# Substitutions in a nanobody against FlgN

The target was FlgN from Opitutaceae: MNNTATACEELLAALREELAGYGGVLALFDEQQTHLWNRDAARVAATAVAIDEMMQTVSRQRSVREAWVAGFARARQRPATSTLLDLLPLFPEDTQILLRALVTEISRLLRRVRRRARQNHQLLTRVCQLHHELLALVRPDSRADSTYSADGRLPAPAGSTLRIAG

The starting nanobody, numbered sequentially along its chain, was: QVQLVESGGGLVQAGGSLRLSCAASGFTFNPILMAWYRQAPGKEREWVAAILVSTGETKYADSVKGRFTISRDNAKNTVYLQMNSLKPEDTAVYYCYVLSLNHYWGQGTQVTVSA

In silico complex, binder last:
């Protein structure tokens, strides 16, 4: 029985799904940036929800893949804490090249996601603060108790639903 | 849809050279890696060379190191395999491979190296 070939195919497919998820998140950030420039608060809020949902999906996919890697390592008498890169020599040479390419690209996209999330959080925070200050200037007797996020929900700070180990 | 078109195969004498091309089109997500594989009669398909699209980094099977060069035209999404110092054991059908969100195979081009 050659279960190694099936395991390789499953792992490669899982990594491709993760990659697609991060690419989708970056596309949503681009869309949201456009809505911010157009001052379309409703669409900014809608894309924030979509980004959060996609990040949760990718986080679940990553957890499943990490569990698979730990099981693969244990079955080959390697530490369950082994990284995929630590386990590369156990795969056929062409599979090693494909795995390295996917991990490299996922890492690149994840760094871009983290950077975009920080930049976007800073911008949204400033916009909310400015609207609060403007509302306070316009409405008599307005107070902090009348402050509100744009739709009652802002994107969580970057990393609250995303914990990525490189 | 996604199309991979190989060309450049043929018959060549030992010690000669050939350049294979693979034109890739129809991707909605840019390729991550492009590669060449080969399959000789009666043998399993084997990897020959790969290039990472984002970095340009290349890798080669030991049997072709120093003789084959993989390269890529960024503007045309085309990958090349320059094959020098060809040997009869290089005789095979050569397949283009592209890794994106899916993986794709070309239909292959025959390379025959005569003694």

Every structure and outcome here reflects a computed view of the interface rather than a laboratory measurement.

## Leu52Ile

Substituting Leu52Ile in CDR2 increased predicted affinity. Leucine had rested against target Ala101, whereas isoleucine also reached target Ile97 and Arg100. Branching closer to the backbone probably fitted this helical surface better. The variant became the template for further substitutions.

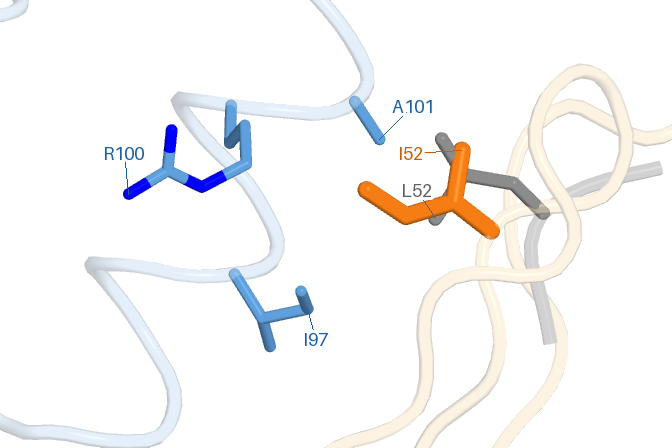
Leu52Ile beside target Ile97, Arg100 and Ala101, with the old side chain gray, the new one orange and target residues blue. Here and below, any dashes link polar atoms that lie close in one sampled model; only those that persist from model to model count as bonds in the text.

## Ser100Arg

With Ser100Arg in CDR3, predicted affinity decreased. Both side chains only grazed target Arg16, but binder Phe29 lost its contact with target Leu19. Repulsion between the arginines may have shifted the fit. The template was kept.

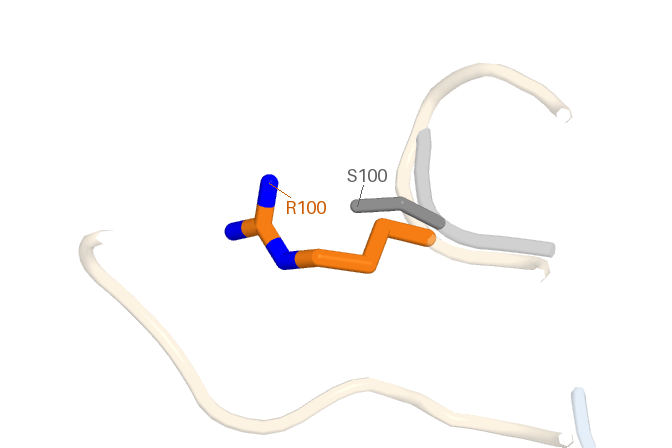
Ser100Arg, with no target residue near enough to draw.

## Ile52Glu

Ile52Glu in CDR2 lowered predicted affinity and was discarded. Glutamate gave up the packing against target Ile97, Arg100 and Ala101, merely brushing the last, and the salt bridge from binder Glu57 to target Arg100 disappeared. A carboxylate is costly to remove from water and probably suited this largely nonpolar patch poorly.

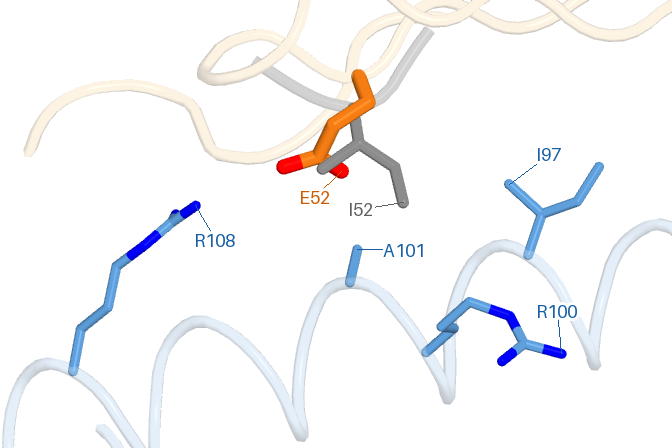
Ile52Glu among target Ile97, Arg100, Ala101 and Arg108.

## Ile32Gln, Tyr97Leu and Ser100Pro

Combining Ile32Gln in CDR1 with Tyr97Leu and Ser100Pro in CDR3 decreased predicted affinity sharply. In the template, which was retained, Ile32 met target Ala101 and Glu105, and Tyr97 met target Leu98. The variant could not be placed reliably, so the added polarity, the lost ring and proline's backbone constraint all remained possible causes.

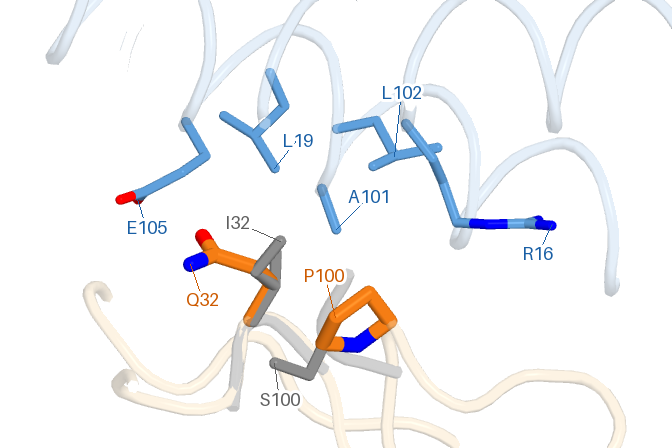
Ile32Gln and Ser100Pro overlaid on the template's pose, near target Arg16, Ala101 and Glu105.

## Ile32Trp and Asn102Trp

Ile32Trp in CDR1 and Asn102Trp in CDR3 brought a large decrease in predicted affinity, and neither was kept. No dependable binding arrangement emerged. Tryptophan may have been too bulky where Ile32 had fitted against target Ala101 and Glu105, although replacing Asn102, at the fringe of target Arg16, could also have mattered.

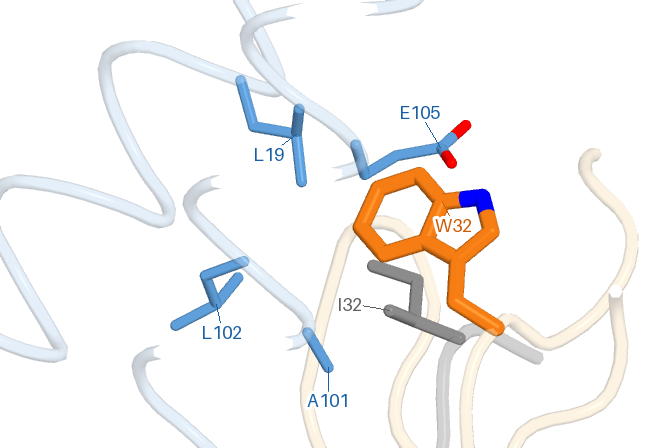
Ile32Trp with target Leu19, Ala101, Leu102 and Glu105.

## Phe29Arg and Leu99Lys

When Phe29Arg in CDR1 accompanied Leu99Lys in CDR3, predicted affinity fell steeply. Phe29 had covered target Leu19 and Leu109, and Leu99 had lain against target Leu98 and Leu102. The new contacts were uncertain, but charged groups were plausibly poor partners for these leucines. The template stood.

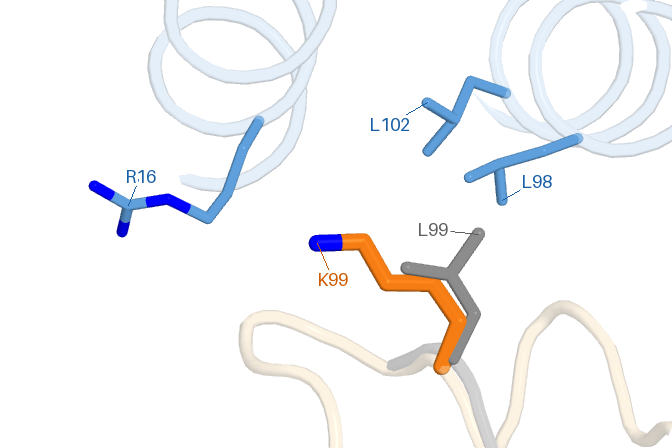
Leu99Lys near target Arg16, Leu98 and Leu102.

## Ala50Met, Glu57Tyr and Ser100Glu

The variant carrying Ala50Met and Glu57Tyr in CDR2 and Ser100Glu in CDR3 showed greatly decreased predicted affinity and was dropped. Methionine may have crowded target Ile97, where alanine had fitted, and tyrosine could not reproduce Glu57's salt bridge to target Arg100. Without a trustworthy model of the complex, both explanations were tentative.

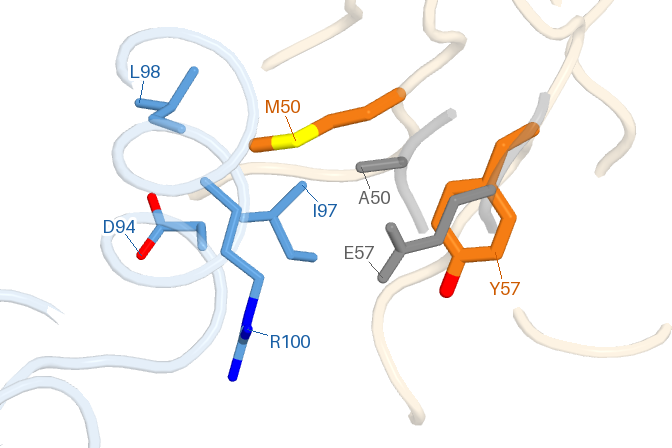
Ala50Met and Glu57Tyr with target Asp94, Ile97, Leu98 and Arg100.

## Ile32Val and His103Glu

Together, Ile32Val in CDR1 and His103Glu in CDR3 increased predicted affinity. The smaller valine preserved the contacts with target Ala101 and Glu105. Histidine had lacked a steady partner, whereas glutamate formed a salt bridge with target Arg16. That charge pair was the likeliest explanation, although neither substitution was tested alone. Both entered the template.

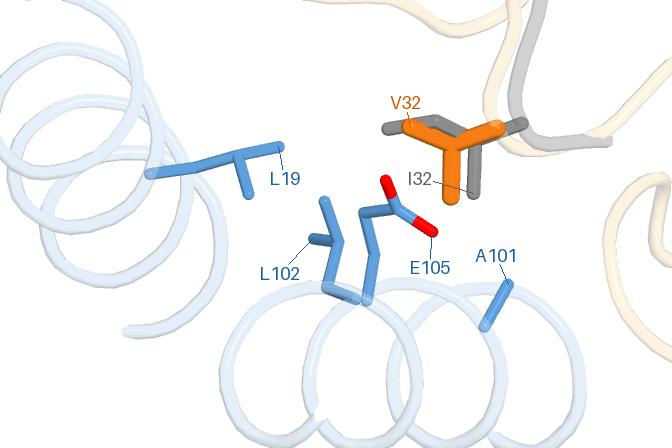
Ile32Val beside target Leu19, Ala101, Leu102 and Glu105.

## Ser54Ala, Lys59Phe and Asn102Gly

Ser54Ala and Lys59Phe in CDR2, with Asn102Gly in CDR3, left predicted affinity essentially unchanged. Each position kept its target partner: 54 touched Arg108, 59 touched Ile97, and 102 skimmed Arg16. Gains and losses of packing elsewhere may have balanced. None was adopted.

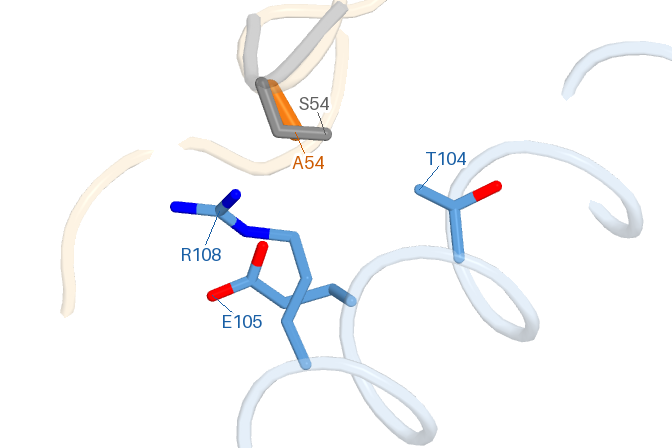
Ser54Ala near target Thr104, Glu105 and Arg108.

## Phe29Tyr, Leu33Val and Ile52Pro

After Phe29Tyr and Leu33Val in CDR1 and Ile52Pro in CDR2, predicted affinity increased. Tyrosine retained the contacts with target Leu19 and Leu109 and added packing and a hydrogen bond to target Glu105. Val33 kept target Leu98 but gave up Ile97 and Ala101, while Pro52 only brushed the patch that isoleucine had covered.

Elsewhere, binder Trp47 reached target Ile97 and binder Leu99 reached target Arg16. The gains apparently outweighed the losses, though no single substitution could be credited. This variant became the template.

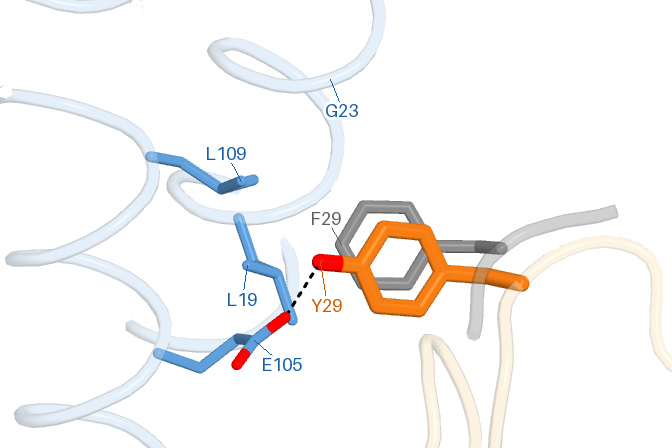
Phe29Tyr among target Leu19, Gly23, Glu105 and Leu109.

## Tyr29Val and Val32Lys

The CDR1 pair Tyr29Val and Val32Lys greatly decreased predicted affinity and was not kept. Valine at 29 held none of tyrosine's contacts with target Leu19, Glu105 and Leu109. Lysine at 32 exchanged contact with target Ala101 for a salt bridge to Glu105, but lay near the positive target Arg108. The bridge seemingly could not offset that repulsion and the missing ring.

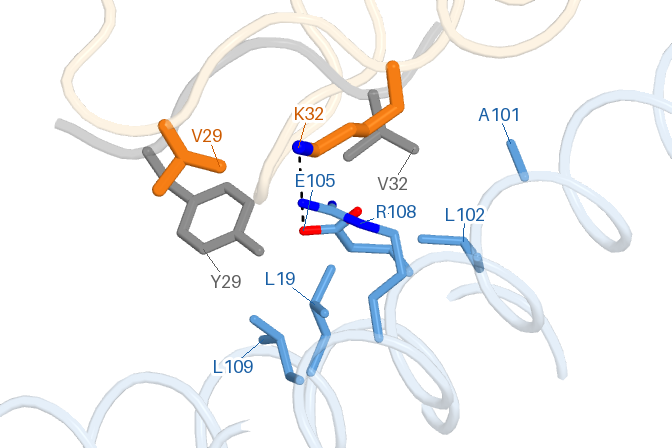
Val32Lys and Tyr29Val with target Leu19, Glu105, Arg108 and Leu109.

## Ser100Phe and Leu101Ser

Ser100Phe and Leu101Ser in CDR3 produced a decrease in predicted affinity. Leu101 had contacted target Leu19 and Ala20 and made a backbone hydrogen bond to target Arg16; serine retained only Ala20. Phe100 made merely glancing contacts, and binder Tyr29 lost target Leu19 and Glu105, suggesting that Leu101 had helped to seat CDR1. The template was unchanged.

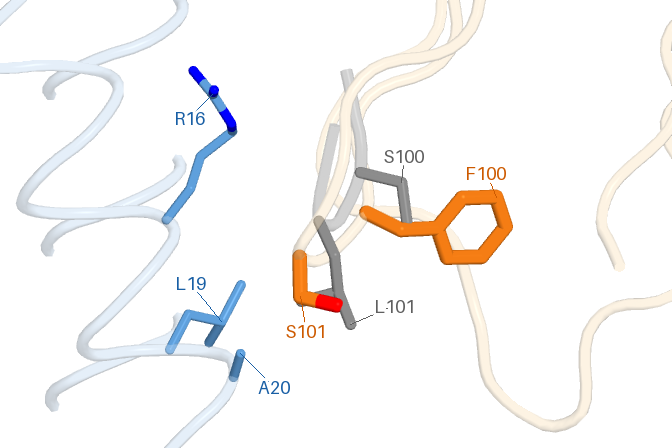
Leu101Ser and Ser100Phe beside target Arg16, Leu19 and Ala20.

## Tyr29Thr, Val32Arg and Leu99Asn

With Tyr29Thr and Val32Arg in CDR1 and Leu99Asn in CDR3, predicted affinity dropped sharply, and the variant was set aside. Its position on the target was unresolved. Polar or charged groups had replaced side chains facing target Leu19, Leu98, Ala101, Leu102 and Leu109, probably removing much of the hydrophobic fit.

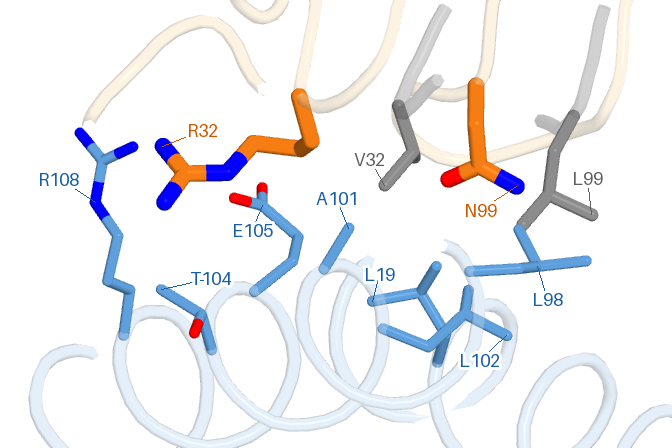
Val32Arg and Leu99Asn near target Leu98, Ala101, Leu102 and Glu105.

## Pro52Tyr, Ser54Leu and Leu99Phe

Introducing Pro52Tyr and Ser54Leu in CDR2 with Leu99Phe in CDR3 caused a large decrease in predicted affinity. Tyr52 gained packing against target Ile97 and Ala101 and a hydrogen bond to the Ile97 backbone, Leu54 stayed peripheral, and Phe99 kept leucine's partners. Binder Glu103 lost its salt bridge to target Arg16, but the contacts did not fully explain so large a decline. The template was retained.

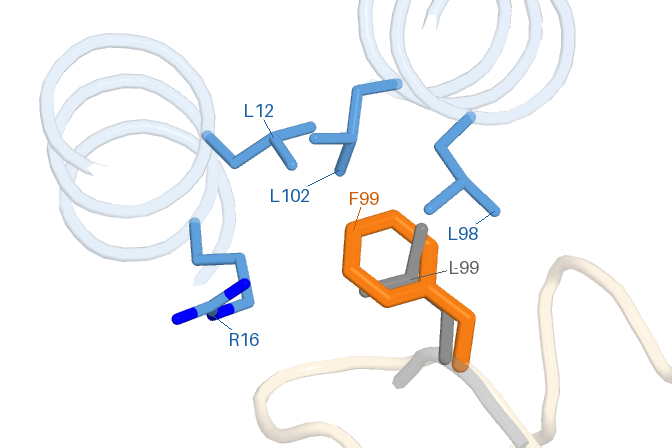
Leu99Phe among target Leu12, Arg16, Leu98 and Leu102.

## Tyr97Phe

Tyr97Phe in CDR3 made no appreciable difference to predicted affinity. Either ring lay against target Leu98, suggesting that the hydroxyl contributed little. The template kept tyrosine.

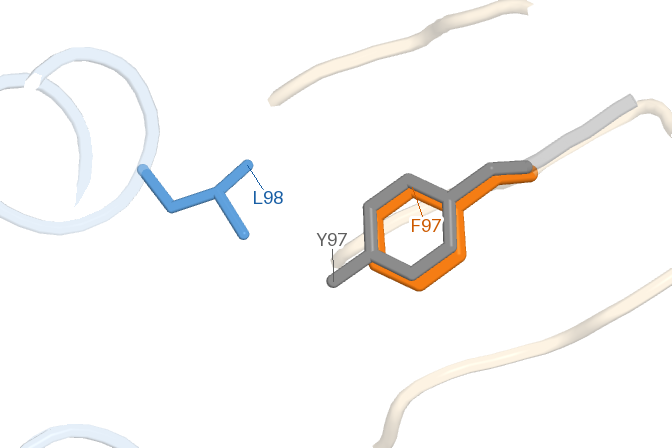
Tyr97Phe beside target Leu98.

## The design with Phe29Tyr, Ile32Val, Leu33Val, Leu52Pro and His103Glu

The best design had a confidently modelled interface and far higher predicted affinity than the starting nanobody: QVQLVESGGGLVQAGGSLRLSCAASGFTYNPVVMAWYRQAPGKEREWVAAIPVSTGETKYADSVKGRFTISRDNAKNTVYLQMNSLKPEDTAVYYCYVLSLNEYWGQGTQVTVSA

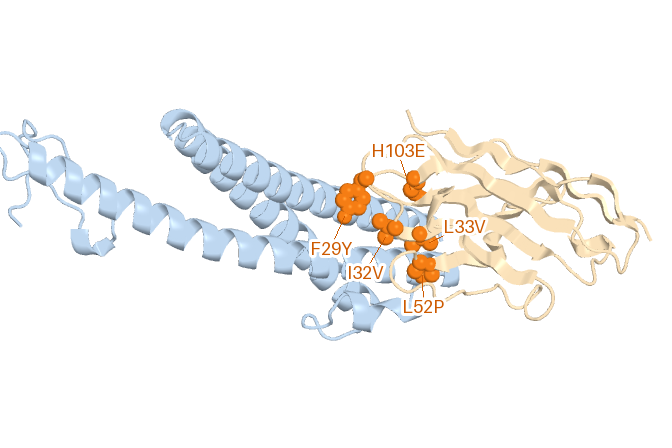
The final complex, with the target pale blue, the binder pale orange and side chains that differ from the start as orange spheres.

The predictions favored a hydrophobic surface against the FlgN helices. On the binder, this meant an aromatic residue at 29 for target Leu19 and Leu109, another at 97 for target Leu98, and compact aliphatic residues at 32 and 33. Binder Leu99 covered target Leu98 and Leu102, binder Leu101 covered target Leu19 and Ala20, and binder Trp47, Ala50 and Lys59 met target Ile97. Polar links completed the favored interface, from binder Tyr29, Tyr37 and Glu103 to target Glu105, Asp94 and Arg16, respectively.

The predictions disfavored glutamate at binder position 52 and arginine at 100. Less certainly, because the substitutions came in groups, they also argued against losing the ring at 29, placing polar or charged side chains at 32, 99 or 101, and adding bulk at 32, 50 or 99.